The starting design was a nanobody directed at the putative ribosomal protein YlxQ from Clostridia.

Target sequence: MNDVYNLLGLAYRAGKVAWGYQAVMAALKRRKVFLLLMAGDSSPRLKRKLLTTCREYAIEGIVYGDKVTMGAALGKPPCAVVGVTDANLARLIRQHVREVGA

Starting nanobody: QVQLQESGGGLVQPGGSLRLSCAASGFTFSDALMSWVRQAPGEGREWVSDIFPDPSTKFYADSVKGRFTIARDNVKNTLYLLMDSLKSDDTAVYYCARWLQEILPNGFIIYIHWGQGTQVTVSS

A model of the two together, with the target as the first chain:
């Protein structure tokens, strides 16, 4: 299984994904986010913001894929960033990103 | 293999002080962005402080600013957290954390390597 986006879609249907900036920030402030996932075609400034945000909230981050594909995985329009709010699903998604990249 | 081993935790009264240490091995410590992160019982992990490879570049959470000092010794590969004016809200397991970035063909991953943690308990 190589499909990071299939896992992300499953996590979303299970209610374990914050989608969109406001939802992601709200989940971050409540310390519910275990992984930030950002589309690879995001601007360099947004990618630097990811690093700063990951440090601020002490969470891991992934830059992977593109906005269109990520949005499609959730049944949503193109999407730059999502937050995974379940620790186990976050771990599985991270593992699959490494396996695909290897 | 990356290893991070914290020490120096313990029981202390409010207003007291502790110095935490983190011995690091398995990577070039002097090049690493290092952090202290804490976790109170039943809570998520809370960032406390960062220190960059340039030791004069440091950042603190508002909750500890003015009371905690982060430092590093790049010769001994050791990260420190000096905690003064401790409050009951500072009770937590304190983790040493190393940040790194792994480049992928279509992106990158930001990792945190965690130590085992050291318990700090502030109780009257």
């Amino acid at each position: 299984m190589n499909d990071v986006y299939n896992l992300l879609g499953l996590a979303y249907r299970a209610g374990k994904v914050a989608w969109g900036y406001q939802a992601v920030m709200a989940a971050l402030k409540r310390r519910k986010v275990f992984l930030l996932l950002m589309a690879g075609d995001s601007s360099p400034r947004l990618k630097r913001k990811l690093l700063t945000t990951c440090r601020e909230y002490a969470i891991e981050g992934i830059v992977y894929g593109d906005k269109v594909t990520m949005g499609a995985a959730l049944g949503k329009p193109p999407c730059a960033v999502v937050g995974v709010t379940d620790a186990n699903l976050a771990r599985l998604i991270r593992q699959h990103v490494r396996e695909v990249g290897a | 293999q990356v290893q991070l081993q914290e020490s120096g935790g313990g029981l202390v009264q409010p207003g007291g002080s502790l110095r935490l240490s983190c011995a690091a091995s398995g990577f070039t410590f002097s090049d690493a962005l290092m952090s202290w992160v804490r976790q109170a019982p039943g809570e998520g992990r809370e960032w406390v402080s960062d220190i960059f490879p340039d030791p004069s570049t440091k950042f603190y959470a508002d909750s500890v600013k003015g009371r905690f000092t982060i430092a590093r010794d790049n010769v001994k590969n050791t990260l420190y957290l000096l905690m003064d004016s401790l409050k009951s809200d500072d009770t937590a397991v304190y983790y040493c954390a190393r940040w790194l970035q792994e480049i992928l063909p279509n992106g990158f991953i930001i990792y945190i390597h965690w130590g085992q943690g050291t318990q700090v308990t502030v109780s009257s």

All structures and binding changes here were computed rather than measured. Residues are numbered sequentially along each chain, not by an antibody scheme, and all mutations were in the binder.

The binder's CDR3 lay along a target strand, with Phe108, Ile110 and Ile112 making backbone hydrogen bonds to target Val63, Gly61 and Glu60, respectively. Ile110 also reached target Leu50 and Leu51 on one helix, while Ile109, Glu102 and Tyr111 met target Arg98 on another. Binder Leu33, Asp50 and Trp99 gathered around target Arg55. Each step was compared with the reference, the best design up to that point.

## Step 1: L33W, I110M, Y111W

With L33W, I110M and Y111W, the complex was predicted to form less readily. The original residues had touched target Arg55, the Leu50 and Leu51 pair, and Arg98, respectively. The variant had no reliable pose, so the loss could not be traced to any one site.

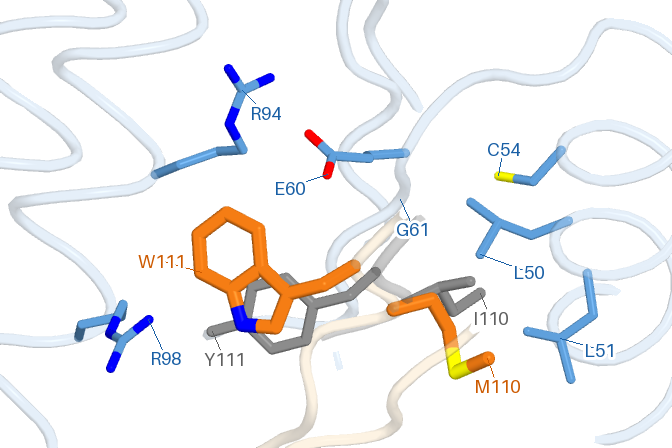
I110M and Y111W near target Leu50, Leu51 and Arg98, with old side chains gray, new ones orange and target residues blue. Throughout, dashed lines are the polar contacts of just the one model drawn; only those that persist from model to model count as bonds in the text.

## Step 2: I112M

I112M versus the reference: weaker predicted binding. Ile112 had rested against target Ile59 and Glu60. Its branched side chain may suit a strand better than flexible methionine, although the mutant could not be placed with confidence.

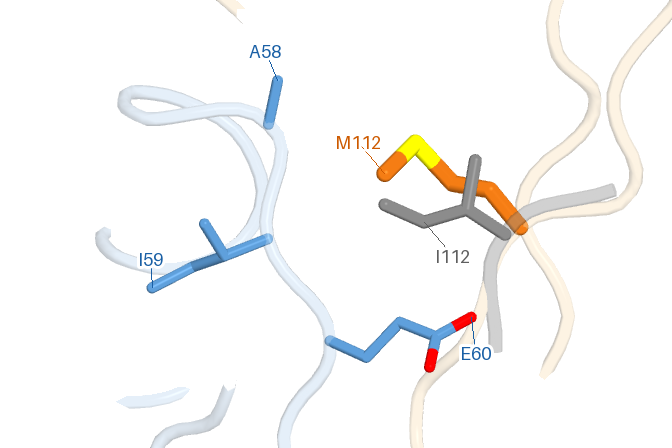
I112M beside target Ala58, Ile59 and Glu60.

## Step 3: F108I, I110L

What F108I and I110L did, basically, was reduce predicted binding. Both positions had paired with the target strand, at Val63 and Gly61. Keeping them hydrophobic was apparently not enough, but no dependable structure showed why.

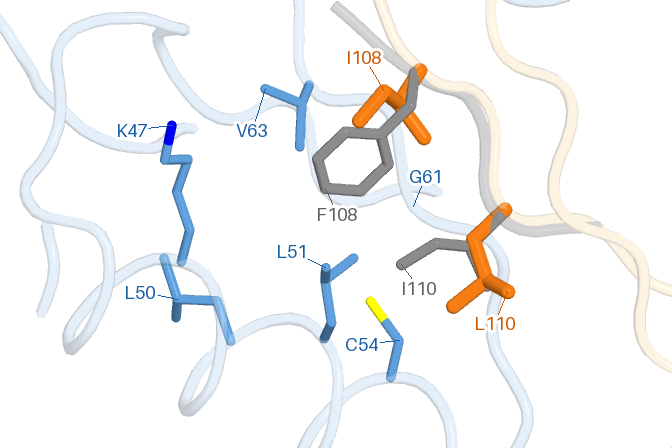
F108I and I110L with target Leu50, Leu51, Gly61 and Val63.

## Step 4: I112H

When the binder carried I112H, its complex was expected to form less readily. A polar ring replaced the aliphatic group against target Ile59 and Glu60, and the new contacts were uncertain. As with methionine, losing isoleucine's shape may have mattered.

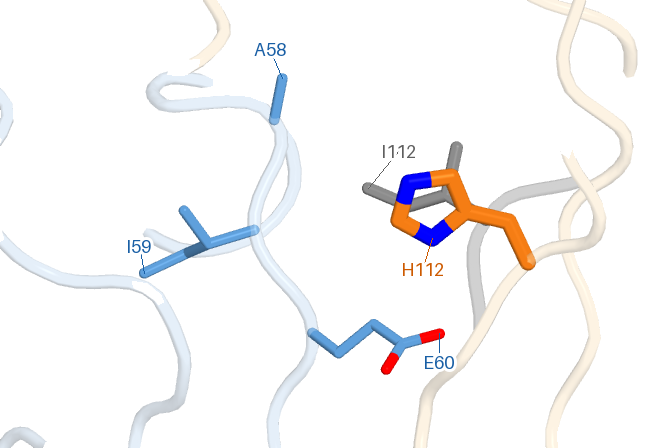
I112H next to target Ile59 and Glu60.

## Step 5: I110F

Against the reference, I110F was modelled as weaker. Ile110 had fitted against target Leu50, Leu51 and Gly61. A phenyl ring may suit that space less well, though there was no trustworthy pose to confirm it.

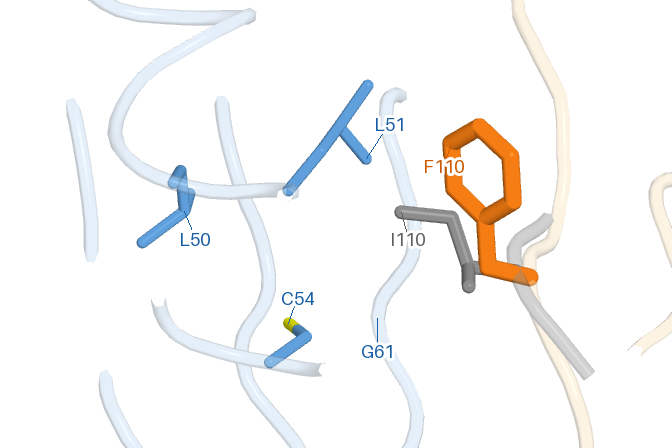
I110F among target Leu50, Leu51, Cys54 and Gly61.

## Step 6: L33S, P105L, Y111W

The combined effect of L33S, P105L and Y111W was to reduce predicted binding. The replaced residues had contacted target Arg55, Gly101 and Arg98, respectively. Their successors could not be positioned reliably, leaving the cause open. The starting design remained the reference.

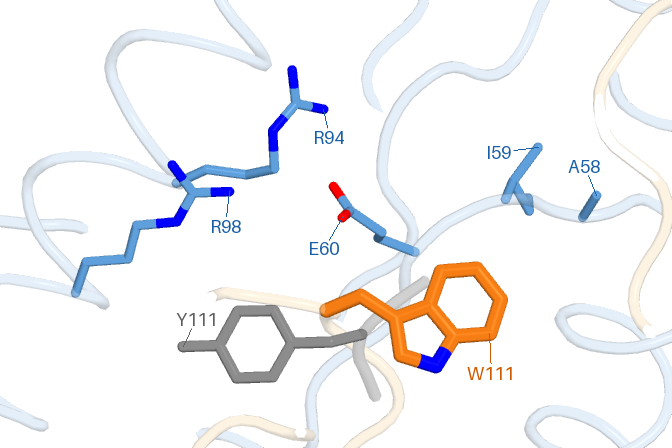
Y111W near target Glu60, Arg94 and Arg98.

## Step 7: Y111T

With Y111T, the complex was predicted to form far more readily. Tyrosine had both pressed against target Arg98 and hydrogen-bonded to it, whereas threonine kept only the bond. A small polar group probably served the arginine without crowding it. This variant became the reference.

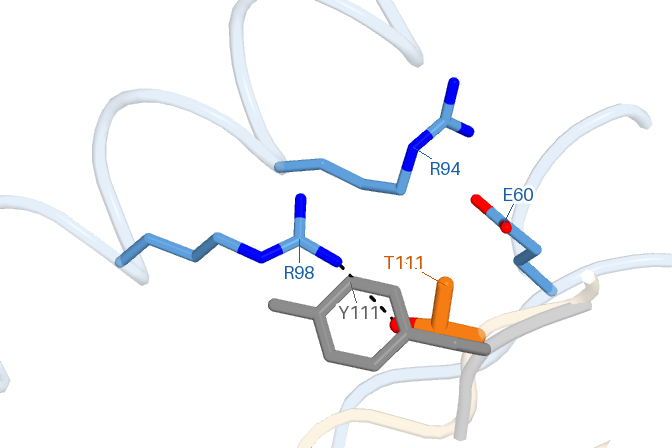
Y111T with target Glu60, Arg94 and Arg98.

## Step 8: G107A, F108I, I110F

G107A, F108I and I110F versus the reference: stronger predicted binding. Ala107 grazed target Val63, Tyr64 and Val97, where glycine had only brushed Val63. Positions 108 and 110 kept their partners, and binder Asn106 left target Tyr64.

These contacts did not clearly explain the gain, and I110F alone had been unfavorable in the starting design. All three mutations were carried forward.

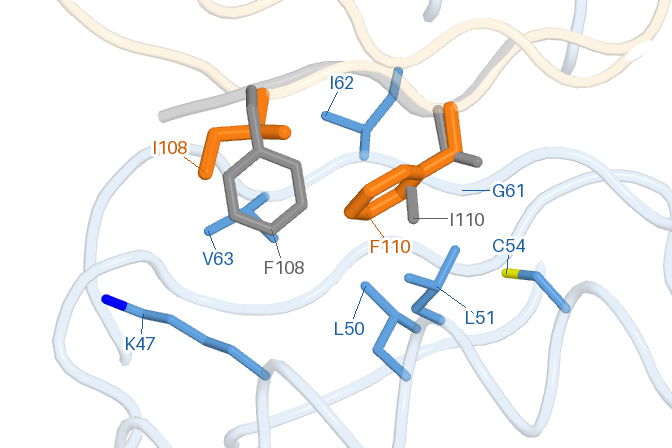
F108I and I110F against target Leu50, Leu51, Gly61 and Val63.

## Step 9: L33I, I108L, I109V

What L33I, I108L and I109V did was sharply reduce predicted binding. Ile33 lost leucine's contact with target Arg55, as did binder Trp47 its own. The shorter Val109 still touched target Ile62 but no longer reached Val97 or Arg98. Leu108 kept the existing contacts, so positions 33 and 109 were the likelier causes.

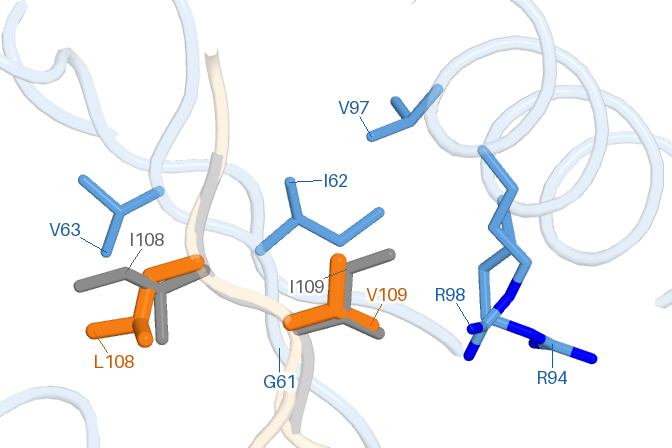
I108L and I109V near target Ile62, Val63, Val97 and Arg98.

## Step 10: I108F, T111S

After I108F and T111S, the complex was expected to form more readily. Phe108 kept its hold on target Val63 and extended to Leu51. Ser111 lay against target Glu60, whereas threonine had bonded to Arg98. Binder Asn106 also gained a backbone hydrogen bond with target Gly101. Either mutation could have helped, and both entered the reference.

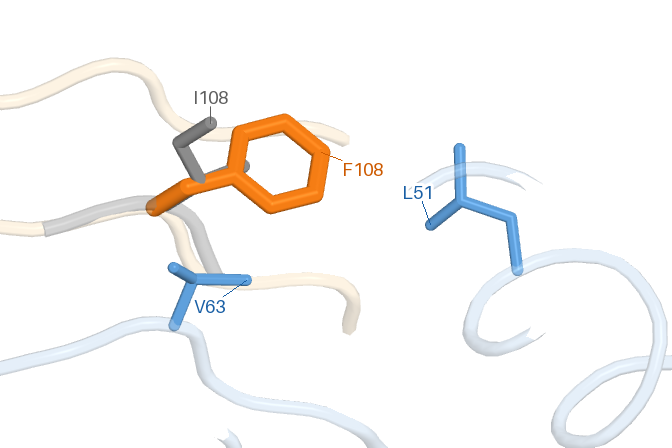
I108F beside target Leu51 and Val63.

## Step 11: F110I

Compared with the reference, F110I was computed to be stronger. Isoleucine gave up the ring's contact with target Arg55 but recovered Leu50, while keeping Leu51, Cys54 and the backbone bond to Gly61. In the binder framework, Glu43 gained a salt bridge with target Arg31.

Together with step 5, this suggested that isoleucine fitted better between the target's helix and strand. The mutation was kept.

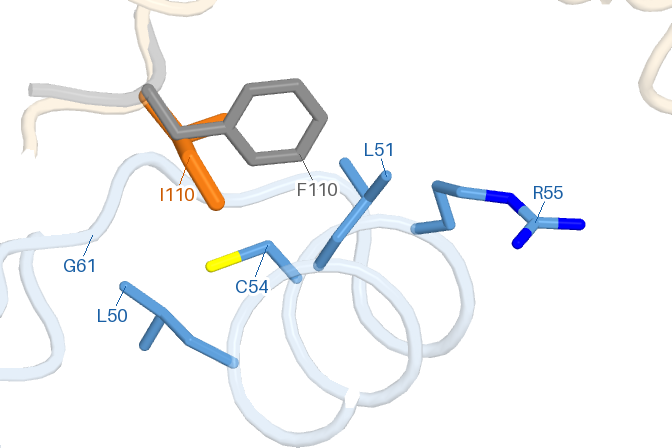
F110I among target Leu50, Leu51, Cys54, Arg55 and Gly61.

## Step 12: L104N, N106D, F108H

In essence, L104N, N106D and F108H greatly reduced predicted binding. Asn104 lost leucine's packing against target Arg98, and Asp106 shifted to target Val100, giving up the backbone bond with Gly101. His108 held target Val63 but not Lys47 or Leu50. The cost may have been spread across the loop.

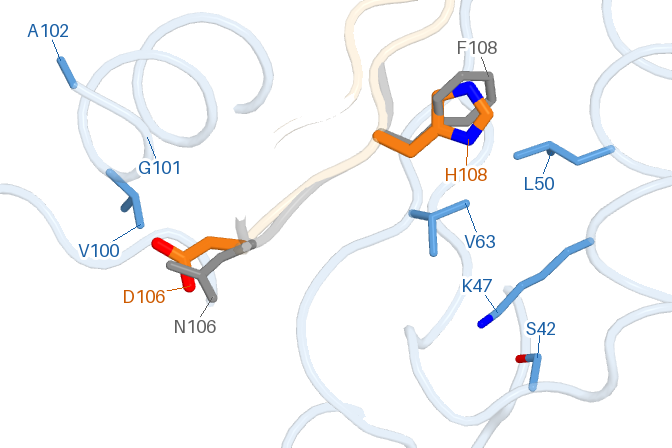
N106D and F108H with target Lys47, Leu50, Val63, Val100 and Gly101.

## Step 13: F108V, I110Q, S111T

With F108V, I110Q and S111T, the complex was predicted to form far less readily. Val108 fell short of target Lys47 and Leu50. Gln110 exchanged packing against target Leu50 and Cys54 for hydrogen bonds to Arg55 and the Leu51 backbone. Thr111 touched target Glu60 and lacked the Arg98 bond that serine made in the reference. Lost hydrophobic contact was a plausible cause.

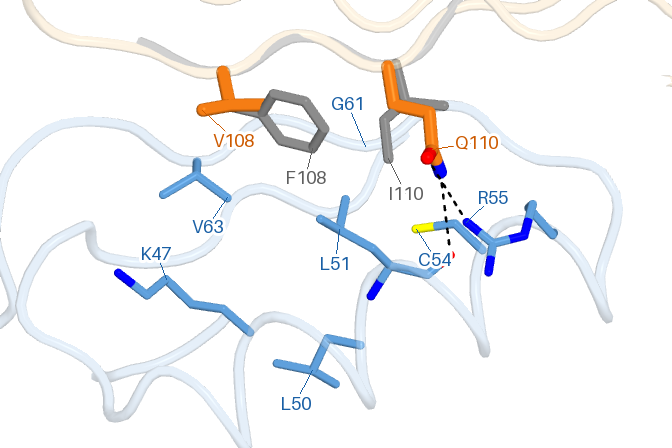
F108V and I110Q near target Lys47, Leu50, Leu51 and Arg55.

## Step 14: S111W

S111W versus the reference: far weaker predicted binding. Tryptophan lay against target Arg94 and Arg98 without serine's hydrogen bond to Arg98, and binder Phe108 lost target Lys47 and Leu50. As with tyrosine, a large ring seemed a poor fit here, perhaps because it displaced the loop.

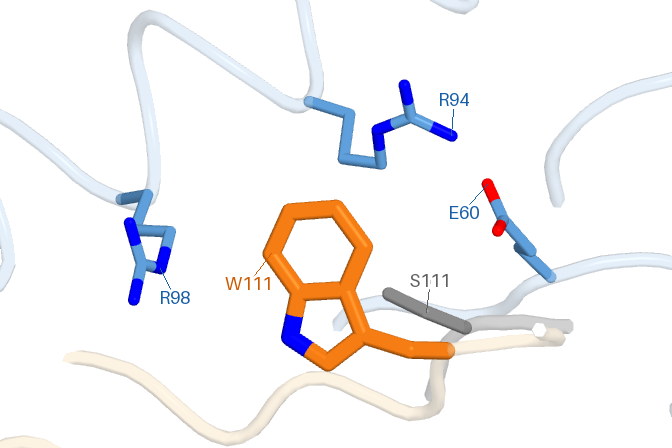
S111W beside target Glu60, Arg94 and Arg98.

## Step 15: L33N, L104N, F108R

What L33N, L104N and F108R did was cut predicted binding steeply. Position 33 lost target Leu51 and Arg55, position 104 lost Arg98, and position 108 lost Lys47 and Leu50. Each mutation replaced a hydrophobic side chain with a polar or charged one, so their shares could not be separated.

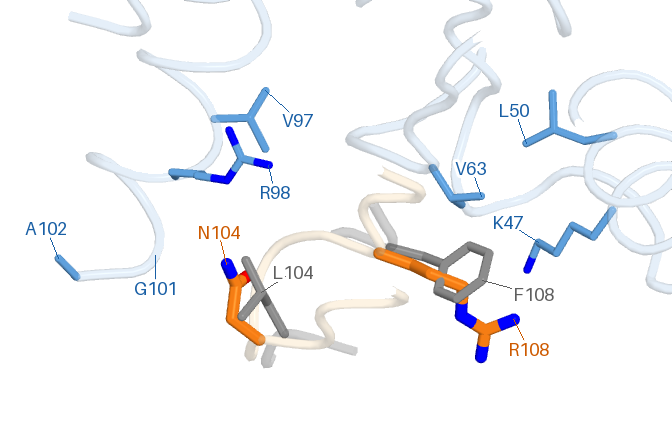
L104N and F108R with target Lys47, Leu50, Val63 and Arg98.

## Step 16: E102Q, P105R, I109H

Given E102Q, P105R and I109H, the complex was expected to form much less readily. Neutral Gln102 only skimmed target Arg98, where glutamate had made a salt bridge. Arg105 touched target Gly101 in place of Ala102, and His109 kept target Ile62, Val97 and Arg98 but lost Arg94. The missing charge pair was a likely contributor, though it was not tested alone.

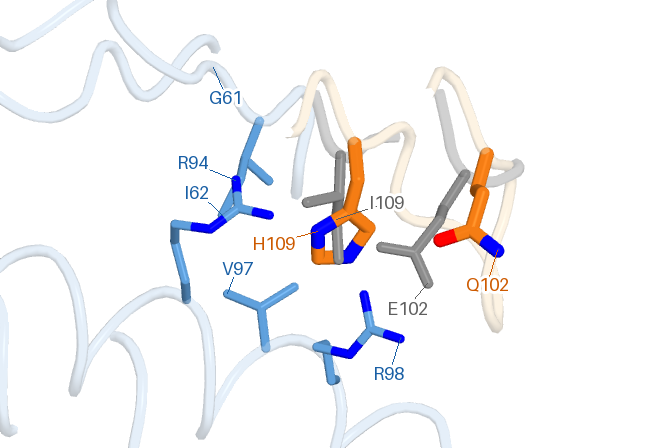
E102Q and I109H near target Ile62, Arg94, Val97 and Arg98.

## Step 17: I110Q

Set against the reference, I110Q was modelled as far weaker. Glutamine again bonded to target Arg55 and the Leu51 backbone while losing Leu50 and Cys54. This isolated one mutation from step 13 and suggested that added hydrogen bonds could not repay the loss of nonpolar packing.

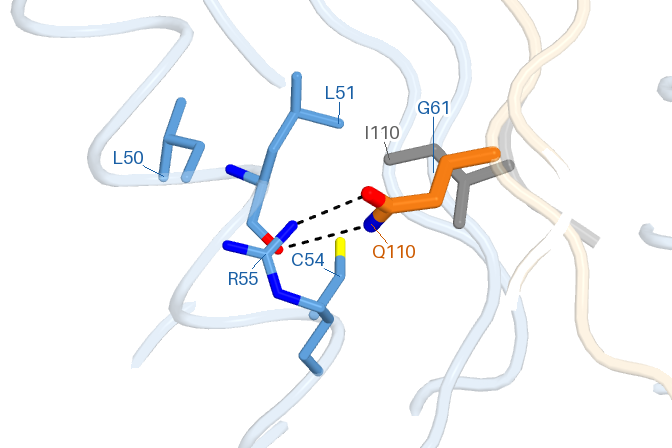
I110Q among target Leu50, Leu51, Cys54 and Arg55.

## Step 18: E102D, I110L

The net effect of E102D and I110L was a large drop in predicted binding. Asp102 preserved the salt bridge with target Arg98, while Leu110 kept target Leu51 and Gly61 but lost Leu50 and Cys54. Leucine's different branching may have been responsible, although the shorter acid could also have contributed.

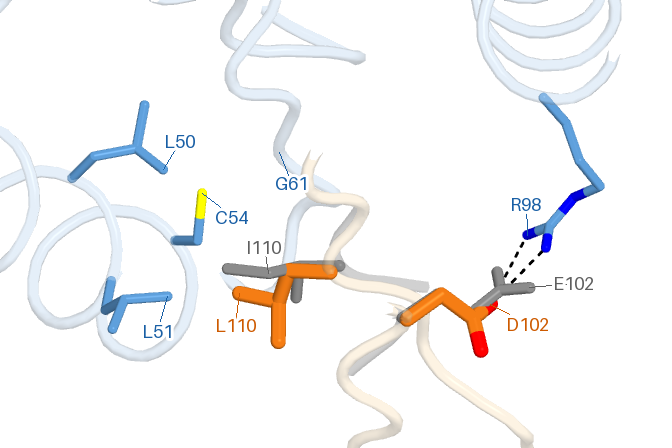
E102D and I110L with target Leu50, Leu51, Cys54 and Arg98.

## Step 19: A107E

With A107E, the complex was predicted to form far less readily. Alanine had sat in light contact with target Ser42, Val63, Tyr64, Val97 and Gly101. The mutant yielded no reliable pose, but such close, largely nonpolar surroundings would probably accommodate a long, charged side chain poorly.

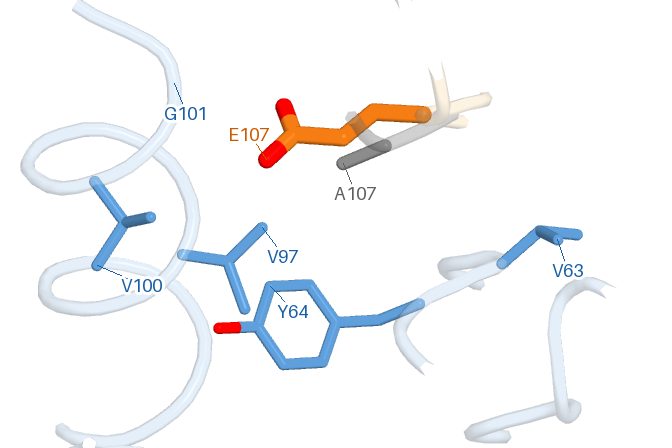
A107E near target Val63, Tyr64, Val97 and Gly101.

## The final design

The design from step 11 ranked highest, with a confidently modelled interface and far stronger predicted binding than the start. It differed from the start only by G107A and Y111S, since positions 108 and 110 had returned to their original residues.

Final nanobody: QVQLQESGGGLVQPGGSLRLSCAASGFTFSDALMSWVRQAPGEGREWVSDIFPDPSTKFYADSVKGRFTIARDNVKNTLYLLMDSLKSDDTAVYYCARWLQEILPNAFIISIHWGQGTQVTVSS

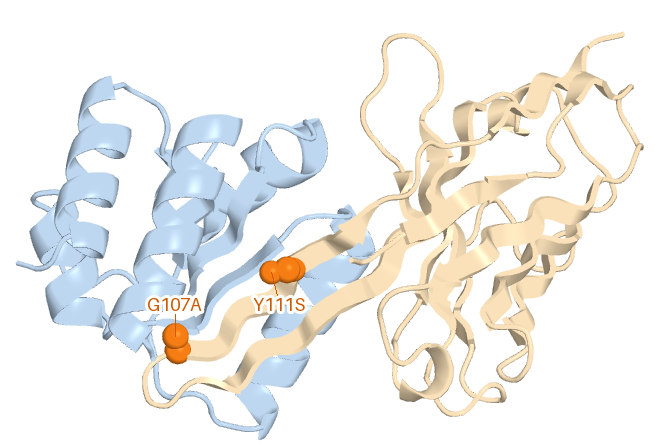
The final complex, with the target pale blue, the binder pale orange and side chains that differ from the start as orange spheres.

## What the target wants from a binder

The predictions favored a CDR3 that bonded through its backbone to target Glu60, Gly61 and Val63 and packed hydrophobic side chains against the neighboring helices. Isoleucine was preferred at binder position 110, against target Leu50, Leu51 and Cys54, and at 112, against Ile59 and Glu60. Binder Phe108, Ile109, Leu33 and Leu104 supplied further packing, although the evidence for them came only from combined mutations.

Around target Arg98, the favored binder paired Glu102 with a small hydroxyl side chain, serine or threonine, at 111. It also kept a small residue at 107 and a salt bridge from Asp50, which was never varied, to target Arg55.

The predictions disfavored large aromatics at 111, glutamate at 107, glutamine or phenylalanine in place of Ile110, and methionine or histidine at 112. Variants that put polar residues at the hydrophobic positions consistently ranked lower, even when they gained hydrogen bonds.